# Mutating an antibody Fv against the chaperone Skp

The target was the molecular chaperone Skp from Bacillota, or possibly one domain of it.

Target sequence: MKKAIATALMAAMMTVGTVGASFAAGLGTIDMAALLQKHPNYPKAMAQWRSDVEKAQKDFQDQVKKEKDPKAQQELAQKFNVQLNKQRIELFTPLEKDILEKTKAVKQEKGLDYVVLNGSVVDGQGQDITNDVAAKLK

Starting Fv, numbered sequentially along each chain: VH: EVQLVQSGAEVKKPGSSVKVSCKASGGTSDSLRISWVRQAPGQGLEWMGVIISIIDATNYAQKFQGRVTITADESTSTAYMELSSLRSEDTAVYYCARLHLILKILLSWGQGTLVTVSS VL: NFMLTQPHSVSESPGKTVTISCTRSSGSIGTNSVQWYQQRPGSAPTTVIYEDFLLASGVPDRFSGSIDSSSNSASLTISGLKTEDEADYYCQSAEGGSGVLVFGGGTKLTVL

Backbone model:
């Protein structure tokens, strides 16, 4: 009896949400900064970034000792800066992709029409799904 | 490297709407993350809004809220920016740019689309 | 909400060094990273500096970026100035994690 009533209410709400309420559609919100910090691979990405910086600094010092020309020394330094920029993008792009994929999964599971990136929801302006997304991060 | 190619220049009358397209190519296995930025003649860059297409997430600058709609079609790798109720002050070059959401940087820019609003 | 303020214009001779400032109006400049874009006349902007000081691919090594917490500002420095560096330069930061970007007003660099 109670389960049948709850099922009927869910079906009715889903029907109303899909038929006549495109402007009243379900709204979710996420906090990207919080999701990044909660990502289980974030500590590993940061550790790898620190390691990449340390290696680049060491390799630069070993190579710059062999350069007499100050212009050549400057060019060498900027070569390592370009390399570090590429490494940073490569380290964090998988995290961005994973967060967005899991956000899509939660959006679909909750039947939401829209997701907003404005951080935590205040005063009932949509469903904050940040913790639901965080729970799916491997 | 992802390239962004925008639709051609348009001339519009006040009160009408314009829809600019931005097609991404090269390395398109990822979903679209497109920011829109405009530049009035002799003026600076003005952020308009963003779409994260995989989740249909948008965010608009308050100045454009209610007049701008940013959409995307993943099947064609194309984002769209529509600006309604055009005024002469909306005369500008409209750029799309690819956003890295975590690093908060613009990785590449479209060539720009000139929209002229005049009587 | 915050603003990024840049000088309207700067000029300098070939071979010299120029510094373009970008001052944040409220909150710390260090809260979010600062990007720098170059825009030549009639062209789209291109990135020259990522994340305060990281050089973008293909950008000459005479470009550099820095942060000064005491003046709450970022700076773009161009040494060994060339006529091809004549362009508009914009700083950019972000507001939170929502995808909202904030641009500086732009600086016109003239190489005389």

All structures, and every verdict on how a mutation affected binding, came from computation rather than measurement.

## Heavy-chain L101S

The first candidate carried heavy-chain L101S in CDR-H3, and the modelled interface held steady. Leucine had rested against target M32, E96 and L117, with a backbone hydrogen bond to E96. Serine gave up the packing but kept that bond and added another to E96, so a polar gain may have offset a nonpolar loss. The starting design remained the baseline.

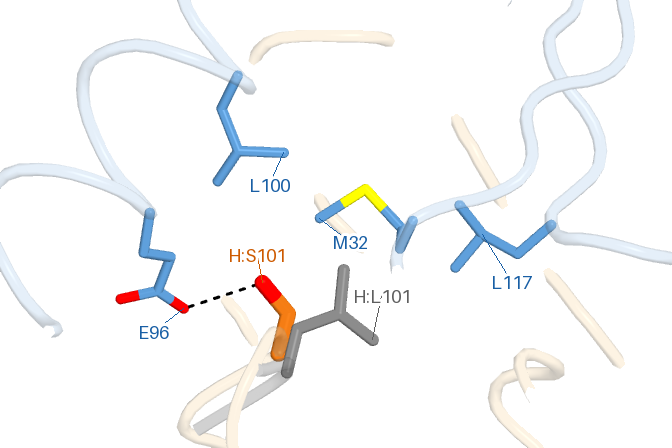
Heavy-chain L101S, with the old side chain in gray, the new one in orange, and target M32, E96, L100 and L117 in blue. Here and below, any dashes link polar atoms that lie close in one sampled model; the discussion ignores those that don't recur across predictions.

## Heavy-chain I102K

With heavy-chain I102K, at the next position in CDR-H3, the modelled interface deteriorated sharply. Isoleucine had nestled among target L36, F92, L95 and E96, a largely hydrophobic patch. The lysine candidate could not be placed reliably on the target, so its contacts were unknown. Burying a charge among those nonpolar side chains was probably costly, and I102 stayed.

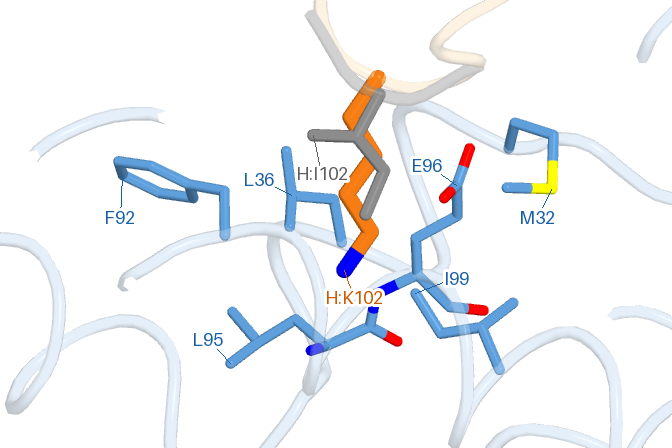
Heavy-chain I102K, overlaid on the baseline pose, with target M32, L36, F92, L95, E96 and I99.

## Heavy-chain I102T

Heavy-chain I102T also made the modelled interface much worse, and no dependable binding arrangement emerged. Threonine branches like isoleucine and is uncharged, but it is shorter and bears a hydroxyl. Taken with the lysine result, this suggested that the patch around target L36, F92 and L95 needed a substantial nonpolar partner. The baseline was unchanged.

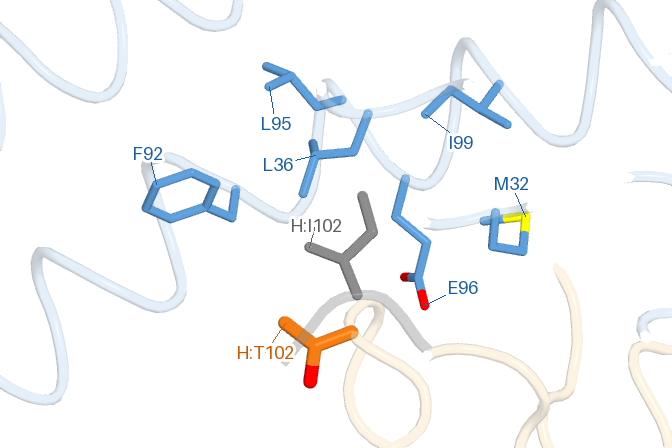
Heavy-chain I102T, superimposed on the baseline pose, among target M32, L36, F92, L95, E96 and I99.

## Heavy-chain L103W

A large deterioration of the modelled interface followed heavy-chain L103W in CDR-H3. Leucine had lain against R88, I89 and F92 on a target helix. The prediction gave no trustworthy placement for the tryptophan candidate. Both residues are hydrophobic, so the likeliest inference was that the broad, rigid indole ring did not fit. Leucine was retained.

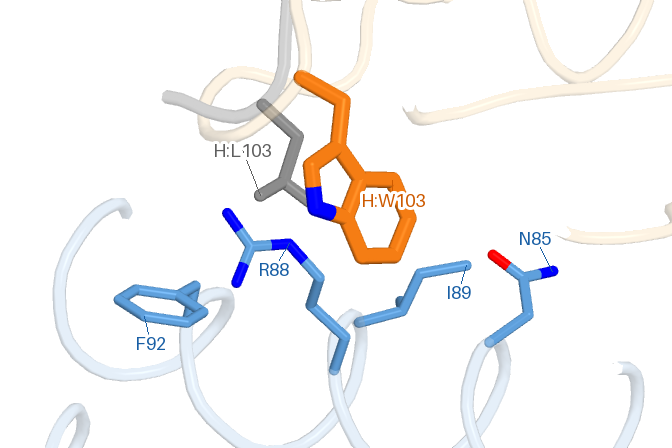
Heavy-chain L103W, overlaid on the baseline pose, beside target N85, R88, I89 and F92.

## Heavy-chain R33I

The modelled interface improved with heavy-chain R33I in CDR-H1. Arginine had pressed against target E96 and formed a salt bridge with it, whereas isoleucine only grazed target E96 and L100. Heavy-chain H100, however, gained a hydrogen bond to target E96, and heavy-chain I102 gained a backbone hydrogen bond to it. Removing arginine may have freed the glutamate for these partners.

In CDR-H2, a backbone hydrogen bond from heavy-chain I55 to target K107 replaced the salt bridge from heavy-chain D56, and heavy-chain A57 lost contact with target L117. This candidate became the baseline.

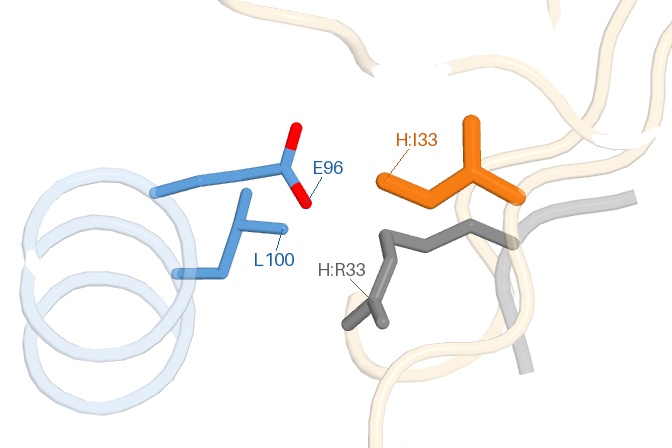
Heavy-chain R33I beside target E96 and L100.

## Heavy-chain S31Y

Heavy-chain S31Y, also in CDR-H1, improved the modelled interface further. Serine had made only glancing contact with target L100. Tyrosine lay against target K97 and L100 and formed a hydrogen bond to E96. Its ring and distal hydroxyl plausibly suited a stretch of helix where nonpolar surface adjoined a carboxylate. The mutation joined R33I in the baseline.

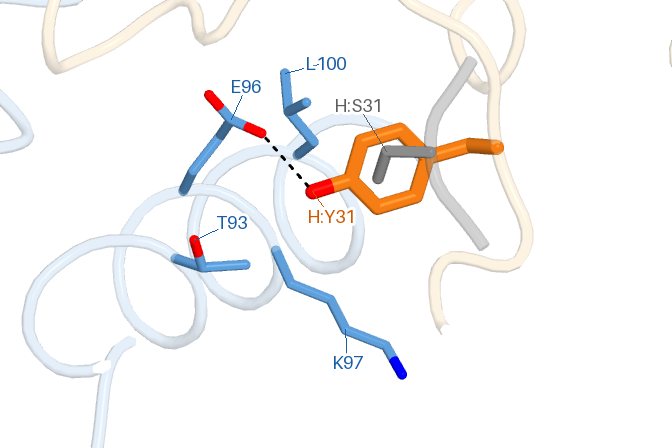
Heavy-chain S31Y with target T93, E96, K97 and L100.

## Heavy-chain L101N

When heavy-chain L101N was introduced, the modelled interface deteriorated severely. Asparagine kept the backbone hydrogen bond to target E96 but lost leucine's packing against target M32, E96 and L117. Heavy-chain D30 and Y31 gained some contact, while losses elsewhere included a hydrogen bond between heavy-chain N59 and target S120. Unlike serine, asparagine added no bond of its own, which may explain the difference, although the baseline had also changed. The mutation was discarded.

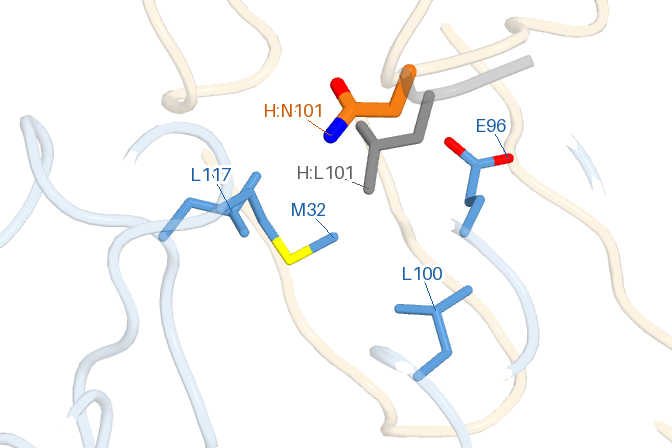
Heavy-chain L101N among target M32, E96, L100 and L117.

## Heavy-chain I105S

Heavy-chain I105S in CDR-H3 brought an improvement in the modelled interface. Isoleucine had made no consistent contact with the target, and serine merely brushed target R88, so direct contacts explained little. Elsewhere, heavy-chain R98 gained a salt bridge to target E96, and light-chain Y50 met target R88. Heavy-chain L101 exchanged target L117 for L100, heavy-chain Y31 lost contact with target L100, and heavy-chain I102 lost its backbone bond to target E96. The smaller residue may have let the loop settle differently. It was carried forward.

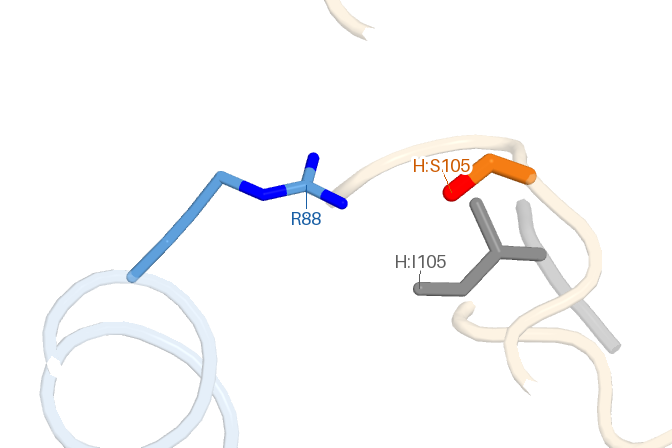
Heavy-chain I105S beside target R88.

## Heavy-chain Y31A

The modelled interface deteriorated with heavy-chain Y31A. Tyrosine's hydrogen bond to target E96 and contact with K97 gave way to a faint touch on target L100. The salt bridge from heavy-chain D30 to target K97 and the hydrogen bond from heavy-chain H100 to target E96 also disappeared. A new backbone bond between heavy-chain S29 and target K97 apparently could not compensate, and tyrosine stayed.

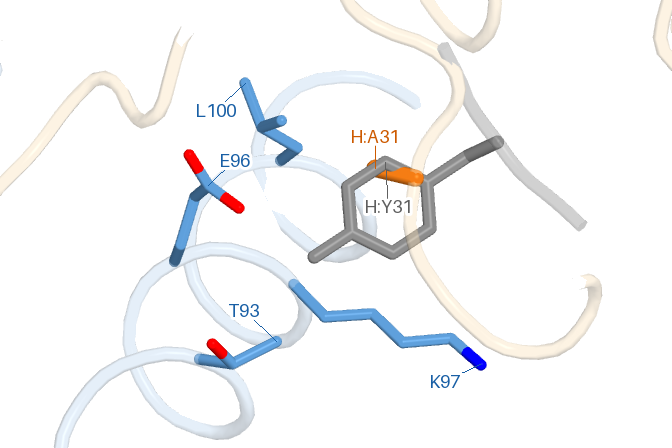
Heavy-chain Y31A with target T93, E96, K97 and L100.

## Heavy-chain L101F

Heavy-chain L101F greatly worsened the modelled interface. Phenylalanine preserved the contact with target M32 and the backbone bond to E96, but lost leucine's packing against target E96 and L100. The Fv shifted on the target, and heavy-chain R98 lost its salt bridge to target E96. The ring was probably too bulky for the existing arrangement, despite being nonpolar. The baseline kept leucine.

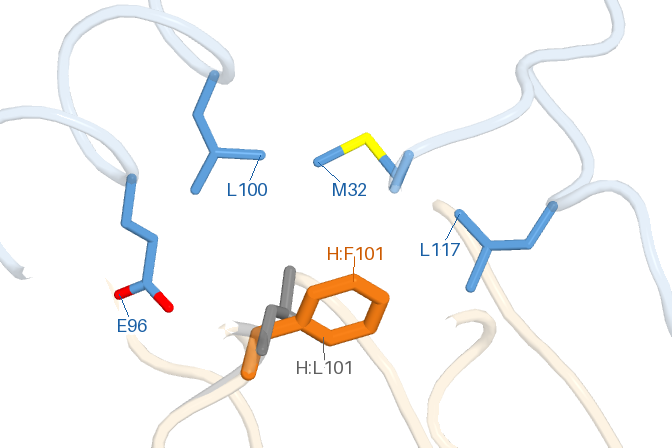
Heavy-chain L101F among target M32, E96, L100 and L117.

## Heavy-chain L101H

With heavy-chain L101H, the modelled interface again deteriorated steeply. Like phenylalanine, histidine retained only the contact with target M32 and the backbone bond to E96. The Fv moved, bringing heavy-chain A57 against target V115 and L117 but breaking the links from heavy-chain R98 to target E96 and from heavy-chain I55 to target K107. Rings of quite different polarity had behaved alike, which pointed to shape as the difficulty. The candidate was set aside.

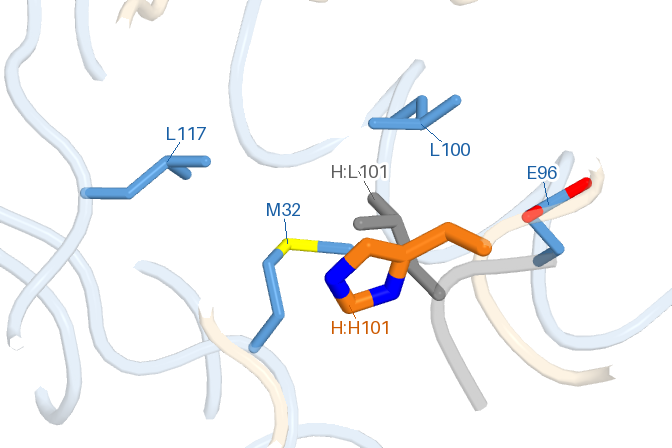
Heavy-chain L101H with target M32, E96, L100 and L117.

## Heavy-chain I33R

Heavy-chain I33R restored the original arginine, and the modelled interface became far worse. Isoleucine had contacted target E96; arginine reached both E96 and L100 and recovered its salt bridge. Heavy-chain D56 also regained its bridge to target K107, while heavy-chain I55 lost its bond there. The Fv shifted, and target E96 lost its hydrogen bond with heavy-chain Y31 and its salt bridge with heavy-chain R98. An attractive charge pair thus seemed to displace a more useful network. Isoleucine was kept.

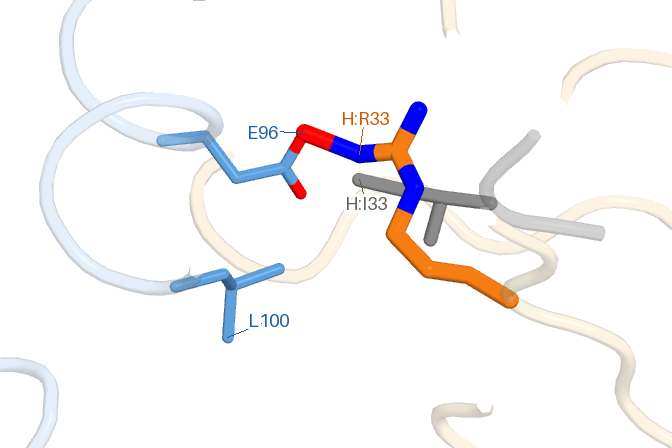
Heavy-chain I33R beside target E96 and L100.

## Heavy-chain I55E

In CDR-H2, heavy-chain I55E caused a major deterioration of the modelled interface. Isoleucine had covered target L100, T103 and K104 and made a backbone hydrogen bond to K107. The glutamate candidate's position on the target was too uncertain to assign contacts. Nearby lysines might seem to invite an acid, but lysine also has a long nonpolar stem, and hydrophobic packing probably mattered more here. The baseline stood.

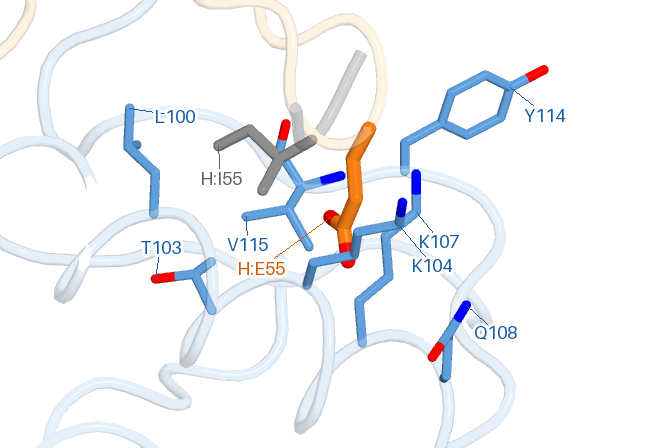
Heavy-chain I55E, overlaid on the baseline pose, with target residues including L100, T103, K104 and K107.

## Light-chain G97Y

Light-chain G97Y in CDR-L3 left the modelled interface about as good as before. Glycine had scarcely reached target M32 and L117, whereas tyrosine settled against target M32, A33 and L36. Heavy-chain Y31 gained contacts too, but heavy-chain L107 parted from target I89, and light-chain S98 from target G119. These changes may have cancelled out, and the mutation was not adopted.

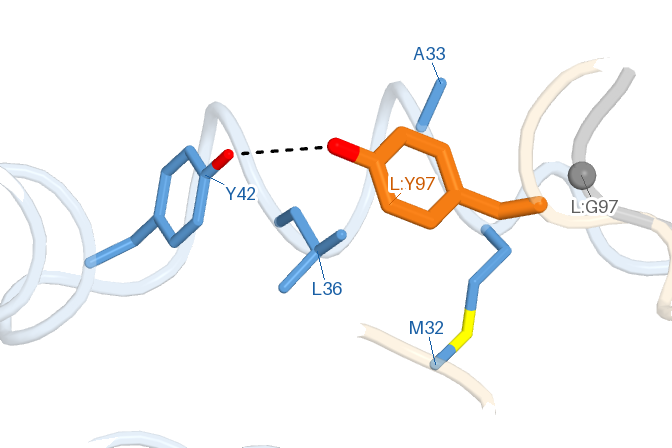
Light-chain G97Y with target M32, A33, L36 and Y42.

## Heavy-chain Y31S

On reversion to serine through heavy-chain Y31S, the modelled interface deteriorated. The hydrogen bond to target E96 and the packing against K97 vanished, leaving this position without a stable contact, although heavy-chain D30 gained packing against target K97. Serine also has a hydroxyl, but presumably held it too near the backbone to do tyrosine's job. The baseline was retained.

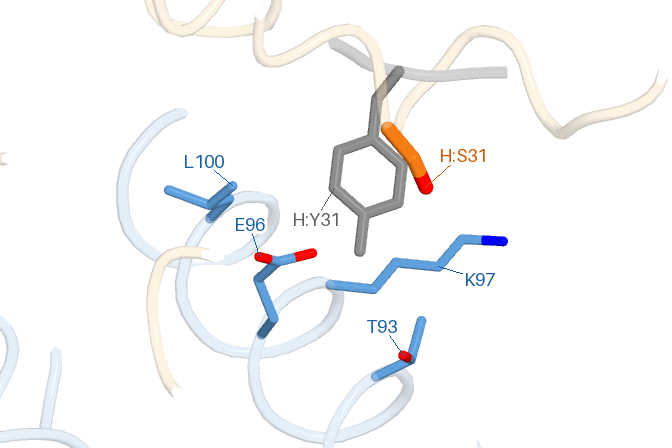
Heavy-chain Y31S with target T93, E96, K97 and L100.

## Light-chain S57N

The modelled interface was essentially unaffected by light-chain S57N in CDR-L2. Serine had skimmed target Q78 and V82, and asparagine made fuller contact with V82. Light-chain L54 gained contact with target L84, while light-chain S98 lost target G119. A polar amide against a valine probably offered little, and serine stayed.

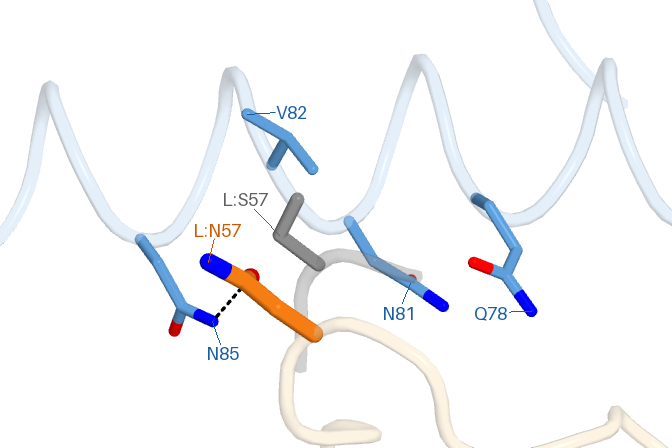
Light-chain S57N beside target Q78, N81, V82 and N85.

## Heavy-chain Y31N

Heavy-chain Y31N produced a poorer modelled interface. Asparagine leaned against target L100 but reproduced neither tyrosine's hydrogen bond to target E96 nor its contact with K97. Like alanine and serine, it appeared to lack the reach and surface to engage both. Tyrosine remained in place.

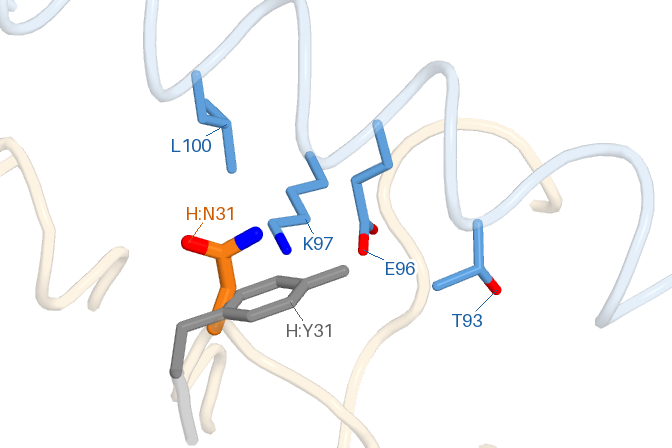
Heavy-chain Y31N with target T93, E96, K97 and L100.

## The design with heavy-chain S31Y, R33I and I105S

The best design combined heavy-chain S31Y, R33I and I105S with the original light chain. Its interface was confidently predicted and greatly improved over that of the starting model.

Final sequence: VH: EVQLVQSGAEVKKPGSSVKVSCKASGGTSDYLIISWVRQAPGQGLEWMGVIISIIDATNYAQKFQGRVTITADESTSTAYMELSSLRSEDTAVYYCARLHLILKSLLSWGQGTLVTVSS VL: NFMLTQPHSVSESPGKTVTISCTRSSGSIGTNSVQWYQQRPGSAPTTVIYEDFLLASGVPDRFSGSIDSSSNSASLTISGLKTEDEADYYCQSAEGGSGVLVFGGGTKLTVL

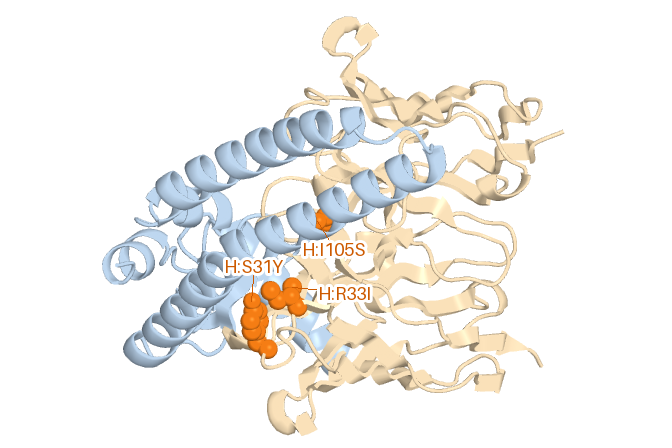
The final complex, with the target in pale blue, the Fv in pale orange, and the side chains changed by heavy-chain S31Y, R33I and I105S as orange spheres.

## What the predictions favored against Skp

The predictions favored aliphatic side chains against the target's helices: heavy-chain I102 at target L36, F92 and L95, heavy-chain L103 at target R88 and F92, and heavy-chain I55 at target L100, T103 and K104. Leucine suited heavy-chain position 101, where serine, tested only in the starting design, was the sole tolerated alternative among those tried.

Target E96 was the polar centre, engaged by heavy-chain Y31, R98 and H100 and by a backbone bond with heavy-chain L101. The models preferred a long, hydrogen-bonding aromatic residue, tyrosine, at heavy-chain position 31, along with nonpolar isoleucine at 33 and small serine at 105. Larger side chains at light-chain positions 57 and 97 brought no clear benefit.

On the heavy chain, the predictions argued against charge or polarity at 102, an acid at 55, bulky rings at 101 or 103, asparagine at 101 and short residues at 31. They also disfavored arginine at 33, whose salt bridge appeared to come at the expense of better partners for target E96.